The target is the side tail fibre protein Stf of bacteriophage lambda (repeat 2).

Target sequence: MPTNYKVLGQSNPAATTATTLYTVPSATQAVVSTIVIANLTSTSATFRIAVRVAGATLANSQYVAYDITVGASDSTALTLGVTLGATDVITVYASTANLTFTAFGSEIS

Starting nanobody, numbered sequentially along the chain: EVQLVESGGGVVQPGGSLRLSCVASRIDVEDSVMAWYRQTPGNQRDWLATIAFLDYQIYADSVKGRFTVSRDNAKNTVYLQMNSLRPEDTALYYCRDLLLQYWGQGTLVTVSS

Every structure and binding outcome described here was computed, and none was measured.

## Candidate 1

The binder received arginine in place of Tyr59, a CDR2 residue that grazed the target's Leu40, and valine in place of Leu98, which rested on the target's Ser75 from CDR3. Predicted affinity went down, so the starting design stayed. Arg59 remained marginal, Val98 packed on the target's Thr76 instead, and the binder's Phe53 left the target's Met1. The shorter, branched valine may have suited Ser75 poorly, but neither substitution was isolated.

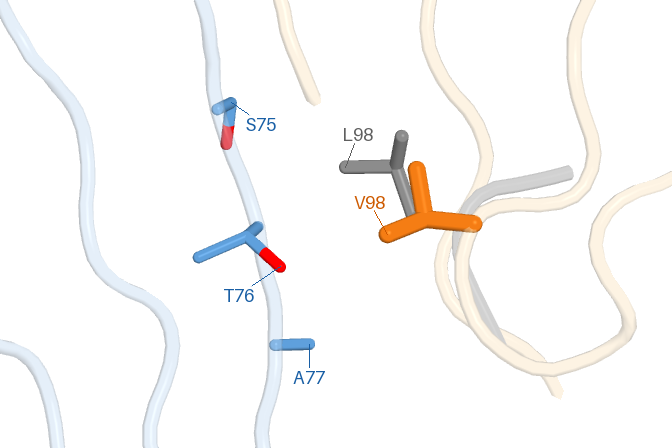
Valine in place of Leu98 near the target's Ser75, Thr76 and Ala77, with the old side chain gray, the new one orange and target residues blue. Each close-up shows one of several predicted models, with close polar atoms joined by dashes; the text goes by what most predictions agree on, which may be fewer bonds.

## Candidate 2

In CDR2, lysine went in place of Ala52, which packed on the target's Phe104, and leucine in place of Tyr56, which lay against the target's Gln10, Thr102 and Phe104 and hydrogen-bonded to Gln10. The pair strongly disfavored predicted binding and was dropped. No reliable pose emerged. Crowding a long, charged side chain against Phe104 could have been responsible, as could removing a flat ring.

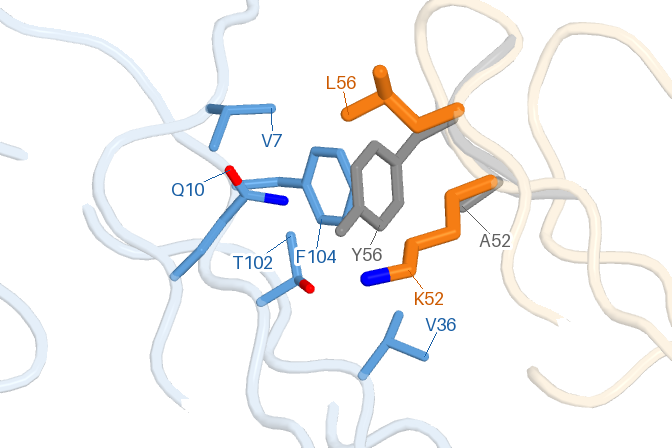
Leucine in place of Tyr56 and lysine in place of Ala52, overlaid on the earlier pose beside the target's Gln10, Thr102 and Phe104.

## Candidate 3

CDR2 took isoleucine in place of Phe53, phenylalanine in place of Ile58 and aspartate in place of Tyr59. On the target, Phe53 had covered Met1, Tyr5, Thr34 and Phe104, Ile58 had met Val36, and Tyr59 had brushed Leu40. With these introduced, the nanobody became a far weaker predicted binder, and they were discarded. Its placement was uncertain. Losing a ring among the target's aromatics is a plausible cause, though the other substitutions may have contributed.

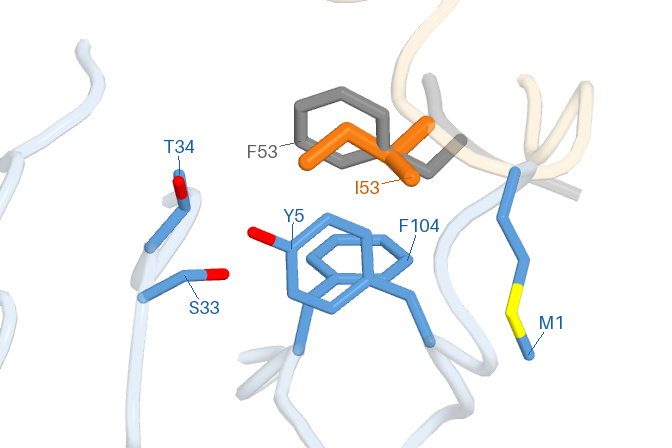
Isoleucine in place of Phe53, with the target's Met1, Tyr5, Thr34 and Phe104.

## Candidate 4

Glutamate went in place of Ser32, a CDR1 residue with no stable target contact. This variant was predicted to bind about as well as the starting design, which was retained. Glu32 found no partner either, so the added charge presumably made little difference there.

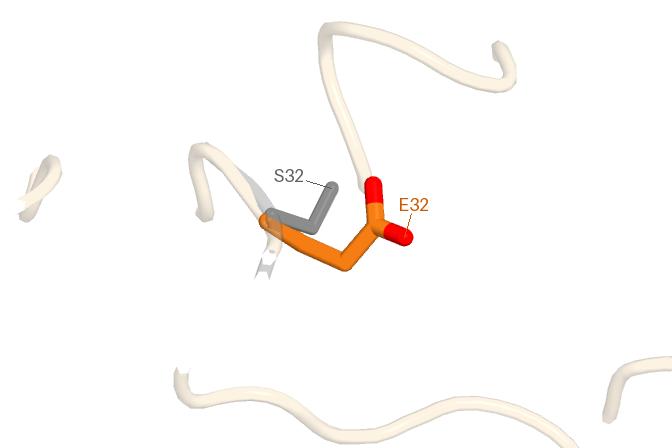
Glutamate in place of Ser32, with no target residue near enough to draw.

## Candidate 5

This candidate had threonine in place of Asp31 in CDR1, tryptophan in place of Tyr59, and tyrosine in place of Arg96 in CDR3. Asp31 and Tyr59 had only skimmed the target's Met1 and Leu40, respectively, whereas Arg96 formed a salt bridge with its Asp74. Predicted affinity fell, and the set was not kept. Thr31 and Tyr96 made no lasting contact, Trp59 stayed peripheral, and the binder's Thr50 lost its hydrogen bond to the target's Ser75. The missing salt bridge is an obvious suspect, but it was not tested separately.

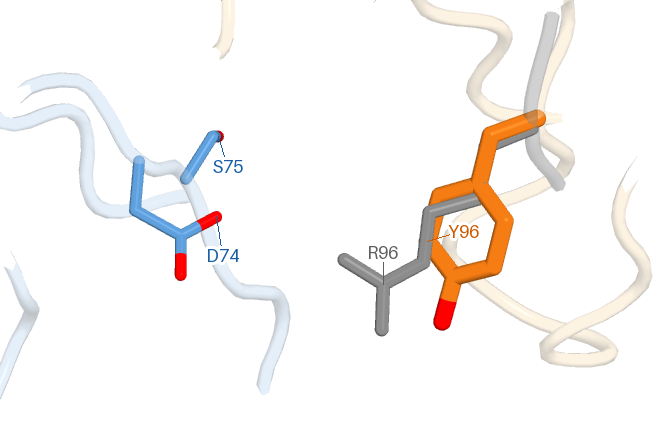
Tyrosine in place of Arg96, with the target's Asp74 and Ser75.

## Candidate 6

The only substitution was isoleucine in place of Ala52, whose methyl group sat on the target's Phe104. Applied to the starting design, it disfavored predicted binding and was set aside. Ile52 packed on the target's Val36 instead, while the binder's Trp47, Thr50 and Phe53 lost contacts with the target's Ser73, Ser75 and Thr34, respectively. Such scattered losses suggest that the extra bulk nudged the whole binding face out of position.

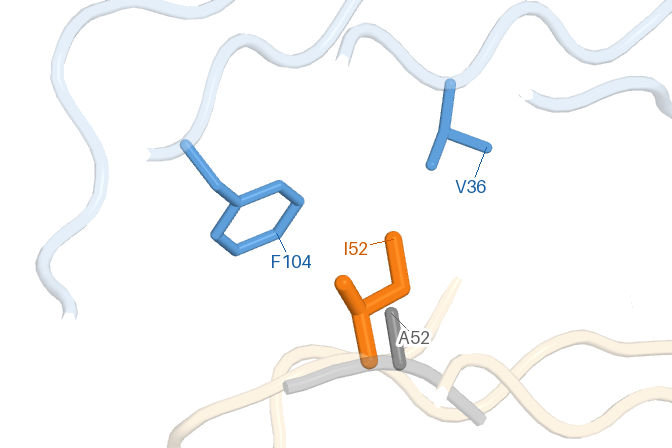
Isoleucine in place of Ala52, with the target's Val36 and Phe104.

## Candidate 7

Phenylalanine went in place of Ala52 and glutamine in place of Tyr56. Both old residues touched the target's Phe104, and the tyrosine also reached its Gln10 and Thr102. Once these were introduced, the modelled binder became much weaker, so the starting design stood. There was no trustworthy pose to inspect. Phenylalanine probably needed more room than position 52 offered, and glutamine, although able to hydrogen-bond, lacks a ring's packing surface.

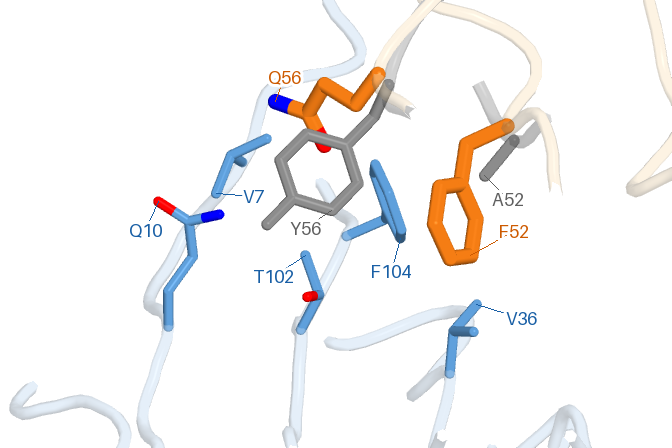
Glutamine in place of Tyr56 and phenylalanine in place of Ala52, superposed on the earlier pose near the target's Gln10, Val36 and Phe104.

## Candidate 8

Isoleucine in place of Ala52, against the target's Phe104, came with alanine in place of Tyr59 and isoleucine in place of Leu99 in CDR3. Tyr59 lay at the fringe of the target's Leu40, and Leu99 at the fringe of its Ala77 and Thr79. The variant was a far weaker predicted binder and went no further. It could not be placed with confidence. Ile52 alone had cost less, so the peripheral substitutions apparently added to the damage, for reasons their light contacts do not reveal.

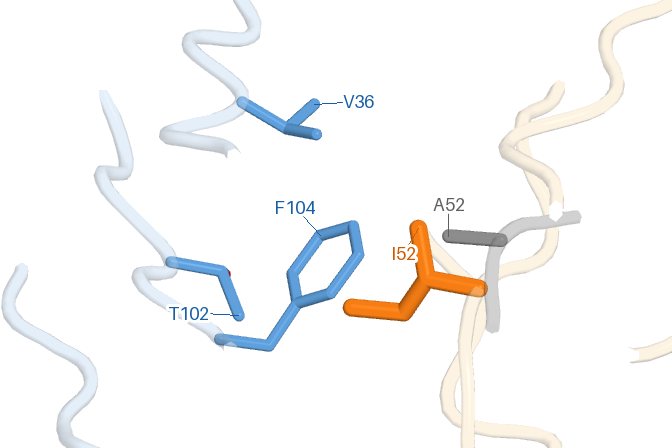
Isoleucine in place of Ala52, with the target's Val36, Thr102 and Phe104.

## Candidate 9

The binder took asparagine in place of Tyr56, which spanned the target's Gln10, Thr102 and Phe104, and phenylalanine in place of Leu98, next to the target's Ser75. Predicted affinity dropped sharply, and neither was kept. The complex had no well-defined arrangement. Asparagine may have been too small to cover the tyrosine's patch, or phenylalanine too bulky beside the serine.

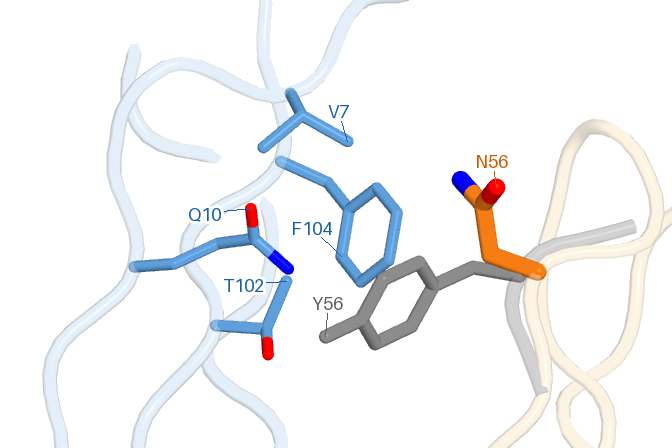
Asparagine in place of Tyr56, laid onto the earlier pose with the target's Val7, Gln10, Thr102 and Phe104.

## Candidate 10

Isoleucine in place of Ala52 was combined with tryptophan in place of both Tyr56 and Tyr59. The first two positions shared the target's Phe104, while the third hardly reached its Leu40. Together they heavily disfavored predicted binding, leaving the starting design ahead. No dependable pose was found. Enlarging both residues over Phe104 may have overfilled that space.

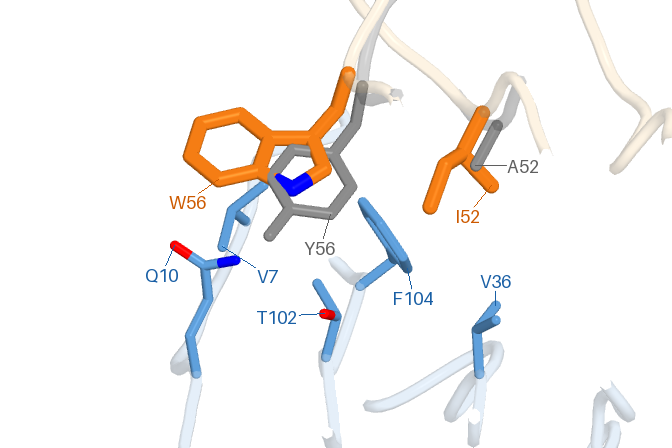
Tryptophan in place of Tyr56 and isoleucine in place of Ala52, with the target's Gln10, Val36, Thr102 and Phe104.

## Candidate 11

Tyrosine went in place of Phe53, which contacted the target's Met1, Tyr5, Thr34 and Phe104, and glutamine in place of Leu54, its CDR2 neighbour on the target's Tyr5 and Lys6. With these introduced, the nanobody became a tighter predicted binder and the best design so far. Tyr53 still packed on Tyr5 and Phe104 and now hydrogen-bonded to Thr34, while Gln54 touched the target only lightly. The binder's Tyr56 gained the target's Val7, although some contacts slipped, including the bond from the binder's Thr50 to Ser75. Adding a hydroxyl while preserving the ring plausibly helped, but the credit belongs to the pair.

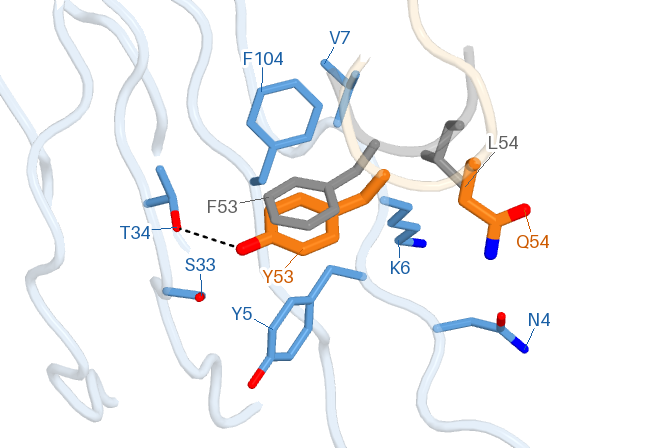
Tyrosine in place of Phe53 and glutamine in place of Leu54, with the target's Tyr5, Lys6, Thr34 and Phe104.

## Candidate 12

Next came glutamine in place of Leu98, which by now only brushed the target's Ser75 and Ala77. As a variant of the best design so far, this was a stronger predicted binder, and it was carried forward. Gln98 hydrogen-bonded to both the backbone and the side chain of Ser75, and the binder's Asp61 gained packing on the target's Leu40. An amide on a flexible side chain can reach and satisfy polar groups that leucine merely covers, which likely explains the gain.

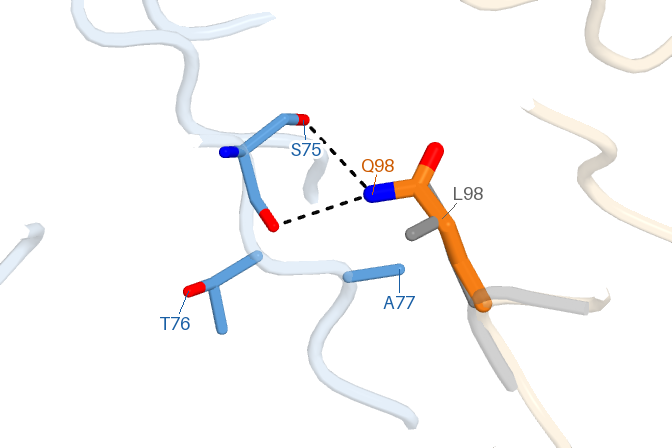
Glutamine in place of Leu98, with the target's Ser75, Thr76 and Ala77.

## Candidate 13

Glutamate in place of Ser32, still without a steady partner, was paired with phenylalanine in place of Tyr56, which packed on the target's Val7, Thr102 and Phe104 and hydrogen-bonded to its Gln10. Predicted affinity stayed about the same, so candidate 12 remained the best design so far. Glu32 engaged nothing, and Phe56 packed on the same target residues without the hydrogen bond. The ring therefore seemed to matter more than its hydroxyl.

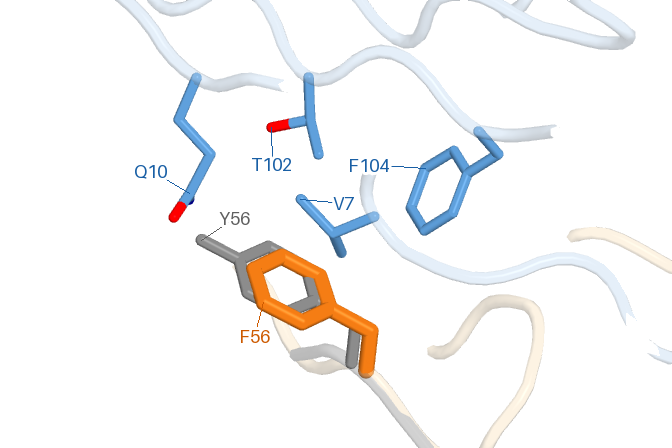
Phenylalanine in place of Tyr56, with the target's Val7, Gln10, Thr102 and Phe104.

## Candidate 14

Glutamate in place of the unengaged Ser32 and phenylalanine in place of Tyr56, over the target's Phe104, were tried again, now with lysine in place of Tyr59 at the edge of the target's Leu40. Applied to candidate 12, the combination favored predicted binding, and all three were adopted. Glu32 and Phe56 behaved as before, and Lys59 scarcely touched Leu40. Comparison with candidate 13 points to the lysine, at least in this background, but its contacts do not explain the gain. Charge alone is a doubtful explanation, since arginine here had been part of a weaker predicted binder.

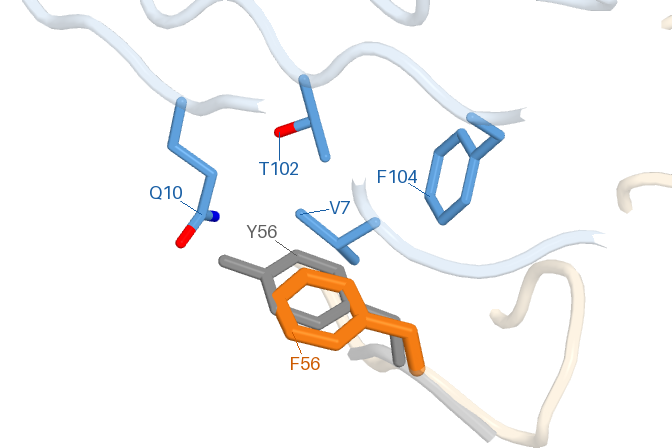
Phenylalanine in place of Tyr56, beside the target's Val7, Gln10, Thr102 and Phe104.

## Candidate 15

Serine went in place of Tyr53, tryptophan in place of Phe56 and threonine in place of Gln98. The old rings flanked the target's Phe104, while Tyr53 hydrogen-bonded to its Thr34 and Gln98 to its Ser75. Once these were introduced, the modelled binder became far weaker, and candidate 14 stayed ahead. No convincing pose remained. Serine and threonine were probably too short to preserve those interactions, and tryptophan may have been too large, but the effects cannot be separated.

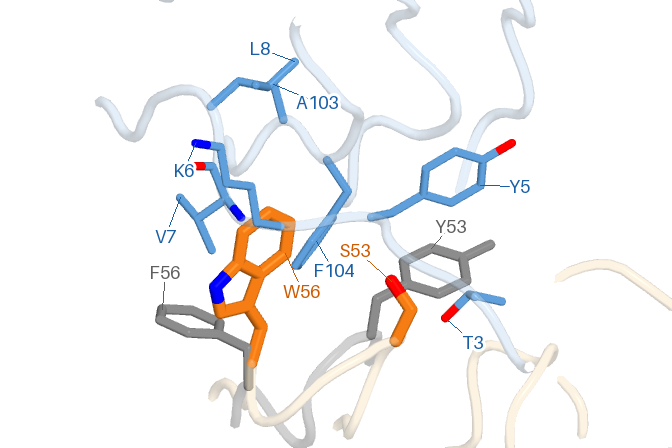
Tryptophan in place of Phe56 and serine in place of Tyr53, overlaid on the earlier pose with the target's Thr3, Tyr5, Val7 and Phe104.

## Candidate 16

CDR1 received isoleucine in place of Val33, which lightly touched the target's Thr34, Val36 and Ala77. This variant was a weaker predicted binder than the best design so far and was not kept. Ile33 packed on Thr34 and Val36, and the binder's Asp31 gained a hydrogen bond to the target's Thr3, but Tyr53 lost its bond to Thr34. The added methyl group may have disturbed that more useful interaction.

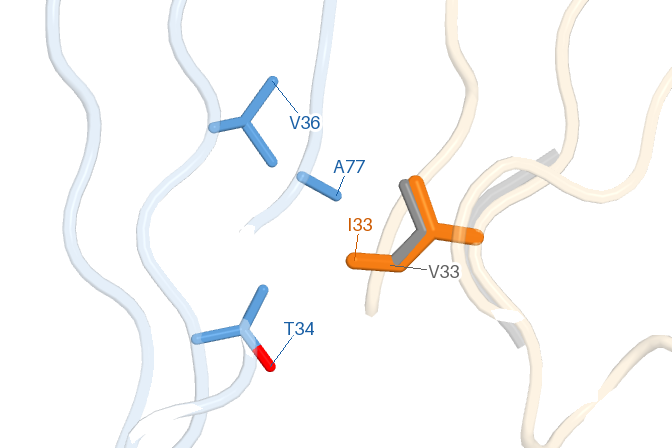
Isoleucine in place of Val33, with the target's Thr34, Val36 and Ala77.

## What the target wants

The best design overall was candidate 14, carrying Glu32, Tyr53, Gln54, Phe56, Lys59 and Gln98. It was predicted to bind far better than the start, with a confidently modelled interface.

Final sequence: EVQLVESGGGVVQPGGSLRLSCVASRIDVEDEVMAWYRQTPGNQRDWLATIAYQDFQIKADSVKGRFTVSRDNAKNTVYLQMNSLRPEDTALYYCRDQLLQYWGQGTLVTVSS

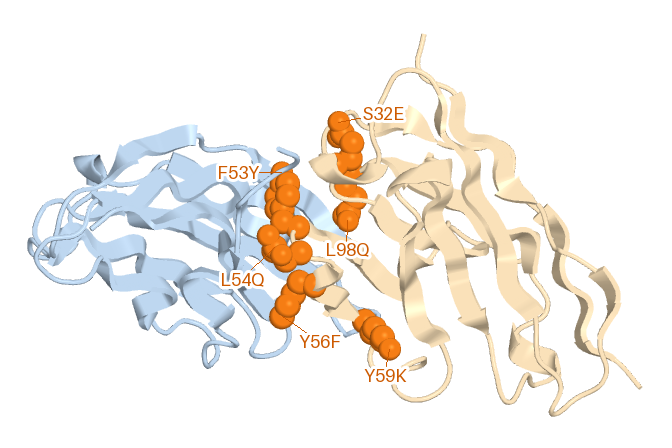
The final complex, with the target pale blue, the binder pale orange and side chains that differ from the start as orange spheres.

Around the target's Phe104, the predictions favor a small residue between aromatic rings: alanine at binder position 52, tyrosine at 53 reaching the target's Tyr5 and Thr34, and phenylalanine or tyrosine at 56 covering its Val7, Gln10 and Thr102. Beside the target's Val36, the binder kept Val33 and Ile58.

Along the target's Ala72 to Ser75, they favor polar partners, notably glutamine at binder position 98. The framework also contributed here, though these residues were never varied: Tyr37 hydrogen-bonded to Asp74 and Ser75, Gln44 to the backbone of Ala72, and Trp47 paired its backbone with Ser73 while packing on the target's Ala38 and Leu40. At the margin, lysine was favored at binder position 59 for unclear reasons, and position 32 tolerated glutamate.

The predictions argue against extra bulk at binder positions 33 and 52. Less certainly, because these changes came only in combinations, they also discourage removing the ring at 53 or 56, putting tryptophan at 56, or replacing Arg96.